Side-chain swaps in an antibody Fv modelled against a Lactobacillaceae mRNA interferase

The target was an mRNA interferase from Lactobacillaceae, possibly one domain of it, with the sequence: MQLHQGDIITVNFKDTEGHEQRGQRPALVVSDDHYNRFTRTVKVVAITSHGTDFPLHVVLPAGLQTFGQVLTEQERSIDPQAREVEFIERCPQEVLDKVLDLVTASY

The starting Fv, numbered sequentially along each chain, was: VH: EVQLVESGGGLVQPGGSLRLSCAASGFELYYYSMHWVRQAPGKGLEWVASITDFLGKIYYADSVKGRFTISADTSKNTAYLQMNSLRAEDTAVYYCARKQAVRVGDEYVSKFYWGQGTLVTVSS VL: DIQMTQSPSSLSASVGDRVTITCRASQSIGNYLAWYQQKPGKAPKLLIYSADILESGVPSRFSGSRSGTDFTLTISSLQPEDFATYYCQQYDSLRLPLTFGQGTKVEIK

A model of the two together, with the target as the first chain:
């Protein structure tokens, strides 16, 4: 069983040095399914409701359970066994394609 | 809408077997950890077994290890608890449960959602 | 495994009283703590999740709080329908197995 590219999940970042990671944060899985299975990790980009207007931010459409902007410049690798991770929903393909274009443009 | 429906409870003799089912609807079981919790008559809540999301790691309470088997069939969107070598002390209402992510303001937190329970009675 | 030590095991109170029930976790569980109410012959009902968030439809006289590994359920003014047994539950998935407090029976005085 594994997470898939395009999954919107919550991640708890509380296990760092006592700093203020006090709740779960939404994120979008951007790494492909072969990478995720092989490495047992996923690469995610953060989602925030407090985003500013910025070319690398992608606004999520209305009607989703998840609210906010995808921060394509804030990619992280996570181990889903080492953190509290929960699935929310599938990202719409149009949004995922735009996010992937922006993420890959920096490599 | 998320729903969990337990079934398969009933009367069984000591040493017998029974399989409980937890049918899920409104979500894909594949993405979620599933748990069985029981409550004997007049007693508190006791965790029985879990199957975790993503890797399907399985955990059992000491009181049921070697006798009970938790499993999931994602094609049927159903979790199972196979109960073998049943004892009188296994008499209880059995609940299935899963965690649910919810948004509260600008934050996301988890809570548990429970089925209605199914009664297992082990007596001669 | 994480032990949840719930106290008191029972208490007697009158309508209108302030009631406090505590749970102590043997290790850190963050905010992954829930409180349930159970009446005889009924399934447990969620009151509080994530230590201090009130479940929808639960009266505001119920509240939860956390101080480190100590968790408290408070009923500010006990009502006749609040006589029940209360349980805490830790549900940190990094802290399997899930564990429950032994329960607190709240009885009419």
């Amino acid at each position: 069983m594994q997470l898939h590219q395009g999954d919107i999940i919550t991640v708890n970042f509380k296990d760092t040095e006592g700093h203020e990671q006090r709740g779960q944060r939404p994120a979008l899985v951007v790494s492909d399914d072969h990478y995720n299975r092989f490495t047992r990790t996923v690469k995610v980009v953060a989602i925030t409701s407090h985003g500013t207007d910025f070319p690398l931010h992608v606004v999520l459409p209305a009607g989703l359970q998840t609210f906010g902007q995808v921060l394509t410049e804030q990619e992280r690798s996570i181990d889903p066994q080492a953190r509290e991770v929960e699935f929310i929903e599938r990202c719409p393909q149009e949004v995922l394609d735009k996010v992937l274009d922006l993420v890959t443009a920096s490599y | 809408e998320v729903q969990l429906v337990e079934s398969g409870g009933g009367l069984v003799q000591p040493g017998g077997s029974l399989r409980l089912s937890c049918a899920a609807s409104g979500f894909e079981l594949y993405y979620y950890s599933m748990h069985w919790v029981r409550q004997a008559p007049g007693k508190g809540l006791e965790w029985v077994a879990s199957i975790t999301d993503f890797l399907g790691k399985i955990y059992y309470a000491d009181s049921v290890k070697g006798r009970f088997t938790i499993s999931a069939d994602t094609s049927k969107n159903t979790a199972y608890l196979q109960m073998n070598s049943l004892r009188a002390e296994d008499t209880a209402v059995y609940y299935c449960a899963r965690k649910q992510a919810v948004r509260v303001g600008d934050e996301y937190v988890s809570k548990f959602y429970w089925g209605q329970g199914t009664l297992v009675t082990v007596s001669s | 495994d994480i032990q949840m030590t719930q106290s008191p095991s029972s208490l007697s109170a009158s309508v209108g009283d302030r009631v406090t029930i505590t749970c102590r976790a043997s290790q850190s569980i963050g905010n992954y703590l829930a409180w349930y109410q159970q009446k005889p012959g009924k399934a447990p009902k969620l009151l509080i999740y994530s230590a201090d968030i009130l479940e929808s439809g639960v009266p505001s006289r119920f509240s939860g709080s956390r101080s480190g590994t100590d968790f408290t359920l408070t009923i500010s003014s006990l009502q006749p329908e609040d006589f029940a047994t209360y349980y805490c539950q830790q549900y940190d998935s990094l802290r399997l197995p899930l564990t429950f407090g032994q329960g607190t029976k709240v009885e009419i005085k």

All structures and binding outcomes described here came from prediction rather than measurement.

The first variant changed VH lysine 99 to arginine, in CDR-H3, and was predicted to bind more tightly than the starting design. The lysine had formed salt bridges with target Glu84 and Glu86. The arginine paired only with Glu86 and lay against it, while VH Ser110 lost a backbone hydrogen bond to target Gln24. The broad guanidinium group may have suited Glu86 better than an amine did, although the contacts alone did not explain the gain. This variant became the reference, the design on which further swaps were made and against which they were judged.

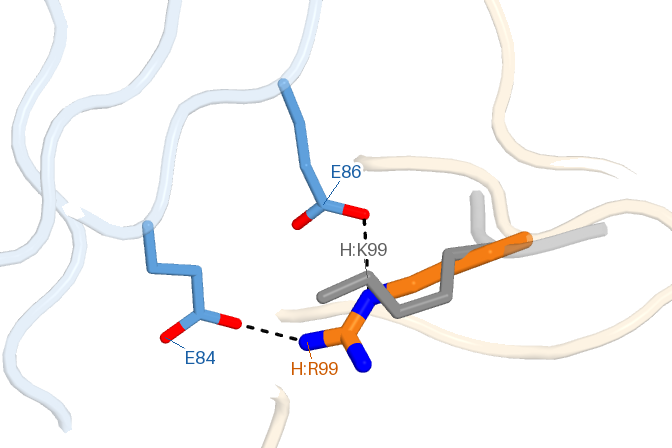
VH lysine 99 to arginine beside target Glu84 and Glu86, with the old side chain in gray, the new one in orange and target residues in blue. Only one of the repeated predictions is pictured each time, with dashes for its possible hydrogen bonds; the text goes by what most predictions agree on, which may be fewer bonds.

Changing VH tyrosine 108 to asparagine, also in CDR-H3, sharply decreased predicted affinity. The tyrosine had rested against target Thr10, Gln24, Pro26 and Ile88 and hydrogen-bonded to the backbone of Phe67. With asparagine, the complex could not be modelled reliably. A short amide probably could neither cover this partly nonpolar patch nor reach the backbone beyond it.

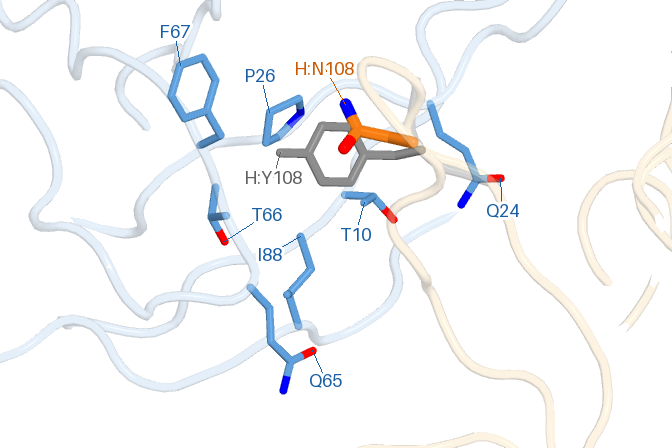
VH tyrosine 108 to asparagine, overlaid on the reference pose, with target Thr10, Gln24, Pro26, Phe67 and Ile88.

A swap of VL tyrosine 32 to glutamate, in CDR-L1, ranked far worse than the reference. The tyrosine had hydrogen-bonded to target Asn12, whereas the variant had no dependable binding orientation. Besides removing the ring, the swap presumably put a negative charge near target Glu84, which the tyrosine had touched in the starting design.

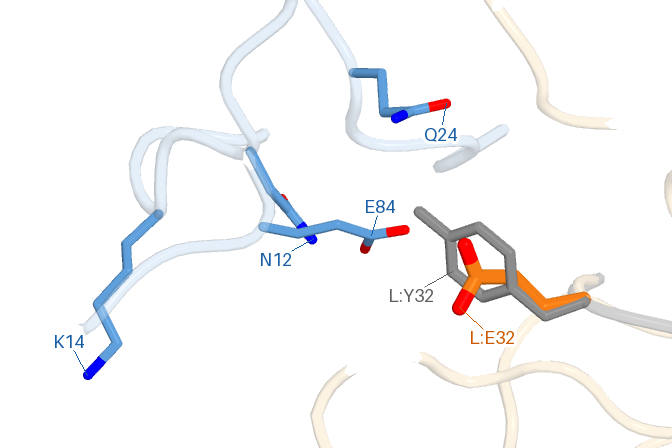
VL tyrosine 32 to glutamate, with target Asn12, Lys14, Gln24 and Glu84.

The variant with VH aspartate 53 changed to glutamate, in CDR-H2, outperformed the reference in silico. The aspartate had made no consistent contact, and the longer glutamate only grazed target Met1. New contacts appeared elsewhere, between VH Leu55 and target Val85, VL Asn31 and target Arg22, and VL Leu94 and target Arg83. The benefit may therefore have been indirect, through a small change in how the loops were seated. Glu53 joined Arg99 in the new reference.

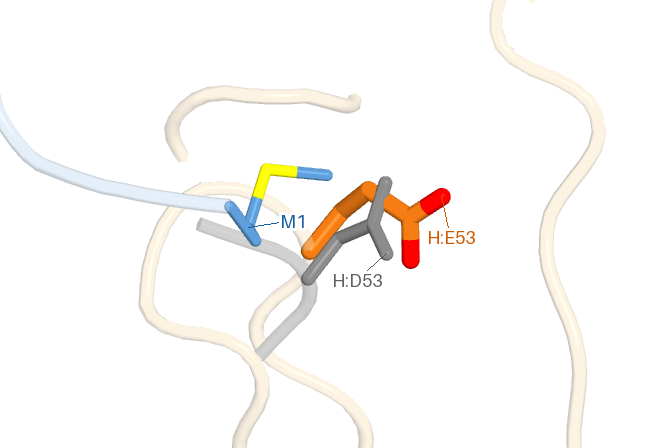
VH aspartate 53 to glutamate, near target Met1.

One variant combined VH arginine 103 to asparagine in CDR-H3 with VL serine 93 to lysine and VL leucine 94 to tryptophan in CDR-L3. It was predicted to bind much more weakly. In the reference, VH Arg103 had hydrogen-bonded to the backbone of target Gln65 and leaned on Phe67, VL Ser93 had hydrogen-bonded to target Glu84, and VL Leu94 had touched target Arg83. The variant could not be placed with confidence. Lost reach at the first position or added bulk at the others could have been responsible, but no swap was tested alone.

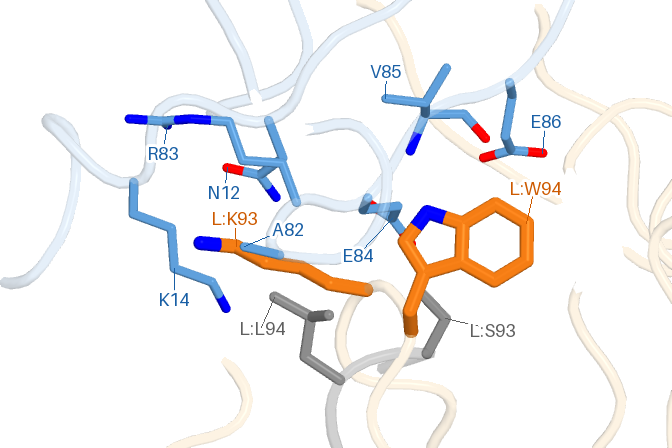
VL serine 93 to lysine and leucine 94 to tryptophan, overlaid on the reference pose, with target Arg83, Glu84 and their neighbours.

Another combination changed VH alanine 101 to tyrosine and VH tyrosine 108 to arginine in CDR-H3, along with VL aspartate 52 to asparagine in CDR-L2. It underperformed by a wide margin in silico, and its binding geometry was uncertain. The swaps put a large ring where a methyl group had met target Glu86, replaced the aromatic cover over target Pro26 and Ile88 with a flexible cation, and removed the charge that had paired VL Asp52 with target Arg22. Their separate effects could not be resolved from this variant.

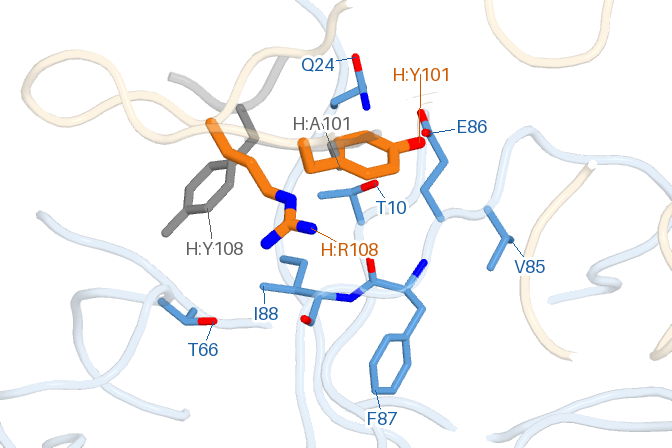
VH alanine 101 to tyrosine and tyrosine 108 to arginine, overlaid on the reference pose, with target Thr10, Gln24, Glu86 and Ile88.

Swapping VH serine 110 to valine, in CDR-H3, was expected to reduce affinity greatly. The serine had hydrogen-bonded to target Gln24 and Glu86, and valine touched both without bonding to either. VL Tyr32 also lost a hydrogen bond to target Glu84, and contacts with target Arg22 thinned, although VL Ser93 and Leu94 made new contacts with Glu84 and VH Tyr30 with target Gln2. A branched, nonpolar group probably fitted poorly between these polar partners.

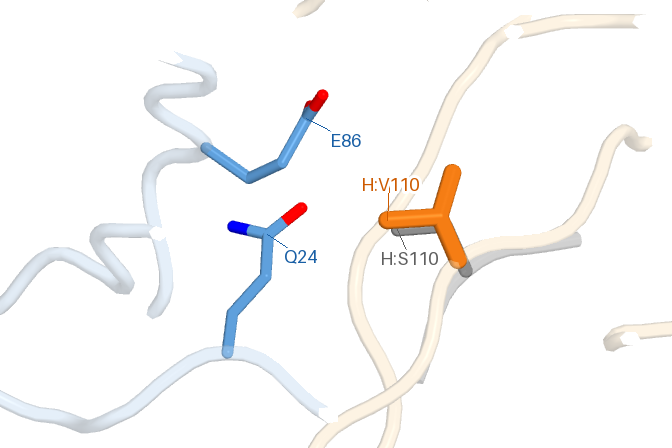
VH serine 110 to valine, with target Gln24 and Glu86.

With VH alanine 101 changed to asparagine on its own, the design ranked far worse. The alanine had sat directly against target Glu86, and the variant yielded no trustworthy model of the complex. An amide can in principle donate a hydrogen bond to a carboxylate, but there may have been no room for one here.

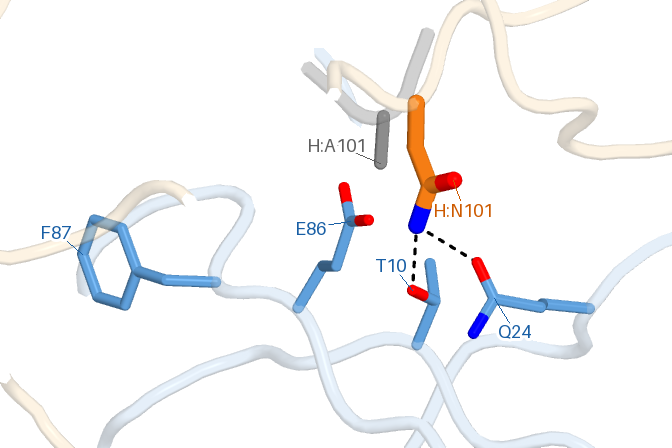
VH alanine 101 to asparagine, with target Thr10, Gln24, Glu86 and Phe87.

Predicted affinity also decreased steeply when the swap was VH alanine 101 to leucine. Once more, the close fit against target Glu86 gave way to an uncertain placement. Since polar and nonpolar replacements fared alike, size was the likeliest constraint, a reading consistent with the earlier combination that contained tyrosine here.

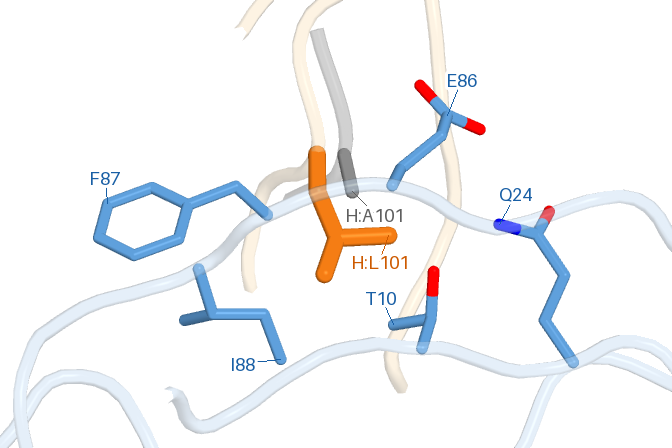
VH alanine 101 to leucine, overlaid on the reference pose, with target Thr10, Gln24, Glu86, Phe87 and Ile88.

The swap of VH leucine 55 to tyrosine, in CDR-H2, gave a design predicted to bind far more weakly. The leucine had nestled against target Leu3 and Val85 and made a backbone hydrogen bond to Gln81, whereas the tyrosine merely lay against Gln81. Its neighbours VH Phe54 and Lys57 lost hydrogen bonds to the backbone of target Gln2 and Pro80, respectively, and VL Asn31 left target Arg22. The ring was perhaps too large for the site and displaced the loop.

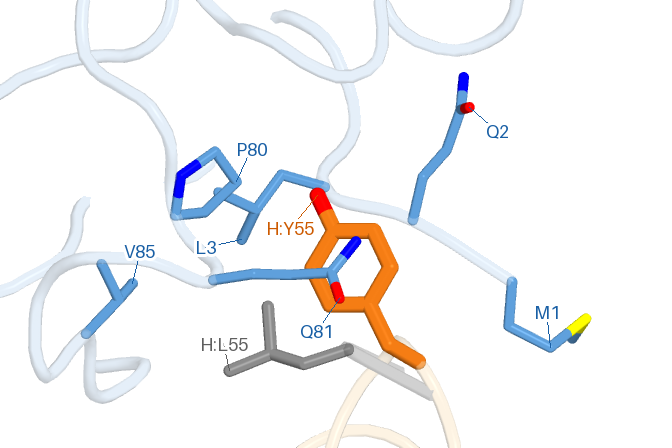
VH leucine 55 to tyrosine, with target Leu3, Pro80, Gln81 and Val85.

At the adjacent position, VH phenylalanine 54 to glycine underperformed in silico, though less severely. The main-chain hydrogen bond with target Gln2 survived, but the ring's contacts with target Leu3 and Phe87 disappeared. This suggested that covering the hydrophobic surface mattered in addition to the backbone pairing.

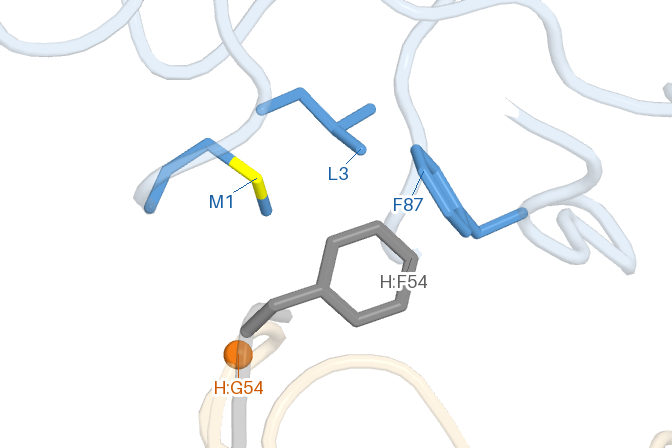
VH phenylalanine 54 to glycine, with target Met1, Leu3 and Phe87.

Changing VH serine 110 to threonine was expected to reduce affinity substantially. Although threonine retained a hydroxyl, it made neither of the serine's hydrogen bonds to target Gln24 and Glu86, and simply rested on Glu86. At target Arg22, VH Glu107 gained a contact and VL Asn31 lost one. Threonine and valine both branch at the beta carbon, so the site seemed to need an unbranched side chain that could aim its hydroxyl precisely.

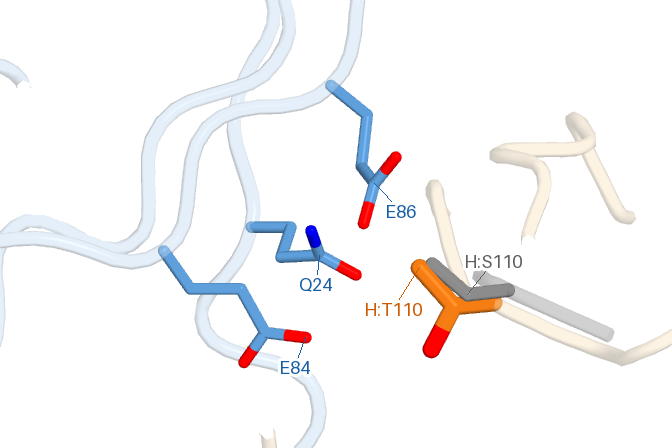
VH serine 110 to threonine, with target Gln24, Glu84 and Glu86.

A variant with VL asparagine 31 changed to lysine, in CDR-L1, ranked about level with the reference and was not retained. The asparagine had touched target Arg22, but the lysine found no lasting partner, perhaps because the like charges repelled. VH Val109 and VL Ser50 also lost their interactions with Arg22, which suggested that this residue contributed little.

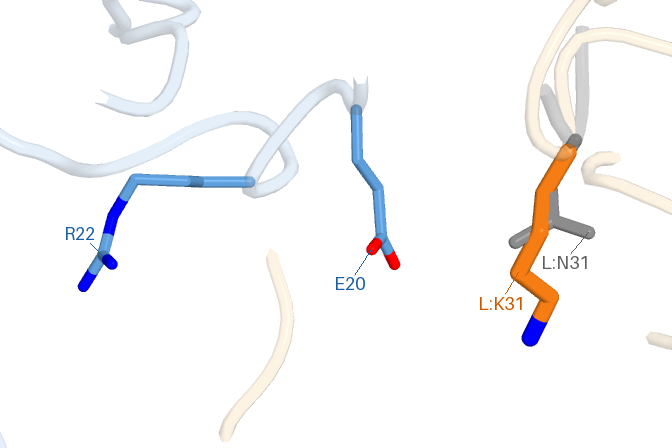
VL asparagine 31 to lysine, with target Glu20 and Arg22.

Predicted affinity was essentially unchanged by VL aspartate 52 to glutamine, and the reference stayed as it was. The neutral amide gave up the salt bridge to target Arg22 and made no persistent contact instead. VH Val109, VL Asn31 and VL Ser50 lost contacts with the arginine as well. Such ion pairs can be worth little when water competes for both partners, which may have been the case here.

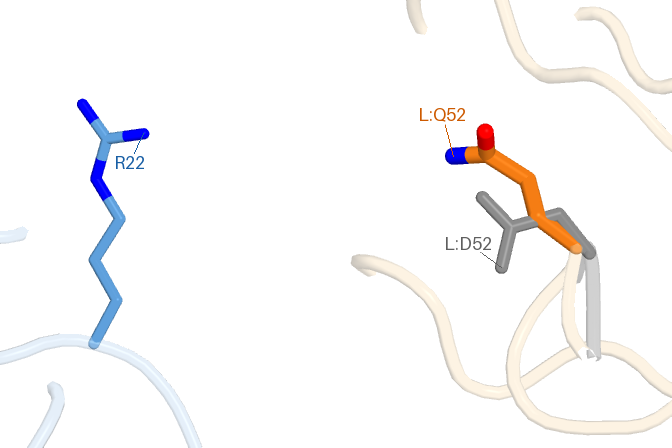
VL aspartate 52 to glutamine, near target Arg22.

A further variant combined VH tyrosine 31 to leucine in CDR-H1, VH leucine 55 to alanine in CDR-H2 and VL glycine 30 to tyrosine in CDR-L1. It was predicted to bind more tightly and became the reference. VH Leu31 touched target Phe87, as the tyrosine had. VH Ala55 met target Pro80 in place of Leu3, Val85 and Gln81, and VL position 30 had no regular contact before or after. Elsewhere, VH Glu28 gained a salt bridge to target Arg90, and VH Tyr30 gained hydrogen bonds to target His4 and Arg90. VH Phe54 lost its backbone bond to target Gln2 and its contact with Phe87, and VH Val109 left target Arg22. The smaller VH side chains may have let the loops settle differently, but no single swap could be credited.

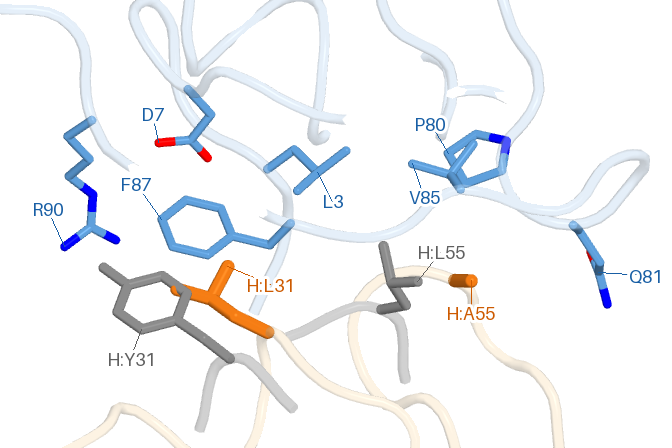
VH tyrosine 31 to leucine and leucine 55 to alanine, with target Leu3, Pro80, Gln81, Val85, Phe87 and Arg90.

This variant was the best overall. It ranked far better than the starting design and had a confidently predicted interface, carrying VH Leu31, Glu53, Ala55 and Arg99 together with VL Tyr30.

Its sequence was: VH: EVQLVESGGGLVQPGGSLRLSCAASGFELYLYSMHWVRQAPGKGLEWVASITEFAGKIYYADSVKGRFTISADTSKNTAYLQMNSLRAEDTAVYYCARRQAVRVGDEYVSKFYWGQGTLVTVSS VL: DIQMTQSPSSLSASVGDRVTITCRASQSIYNYLAWYQQKPGKAPKLLIYSADILESGVPSRFSGSRSGTDFTLTISSLQPEDFATYYCQQYDSLRLPLTFGQGTKVEIK

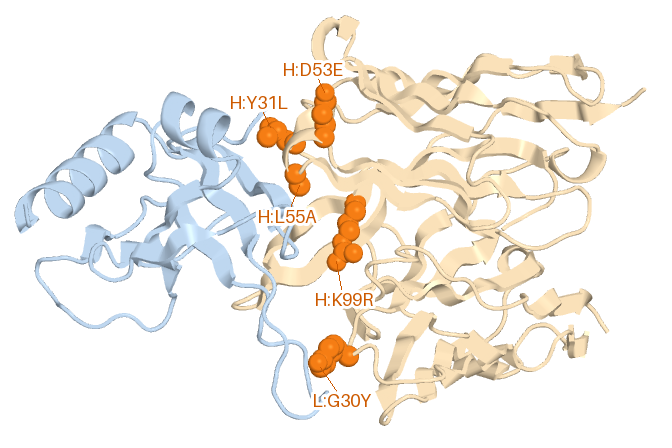
The final complex, with the target in pale blue, the Fv in pale orange and the side chains that differ from the start as orange spheres.

Taken together, the predictions favored a binder whose CDR-H3 fitted closely around target Glu86, with arginine at VH 99, a residue as small as alanine at VH 101, and serine at VH 110 bonding to both Glu86 and Gln24. They favored aromatic rings at VH 108, over target Thr10, Pro26 and Ile88, at VH 54, against target Leu3, and at VL 32, where tyrosine bonded to target Asn12. Glutamate was preferred to aspartate at VH 53. The best model also paired VH Glu28 and Tyr30 with target Arg90 and had compact aliphatic residues at VH 31 and 55, although these features were never tested singly. Contacts with target Arg22 appeared dispensable. The changes to avoid, by these predictions, were added bulk at VH 101, a large ring at VH 55, beta branching at VH 110, an acid at VL 32 and removal of the ring at VH 54 or 108.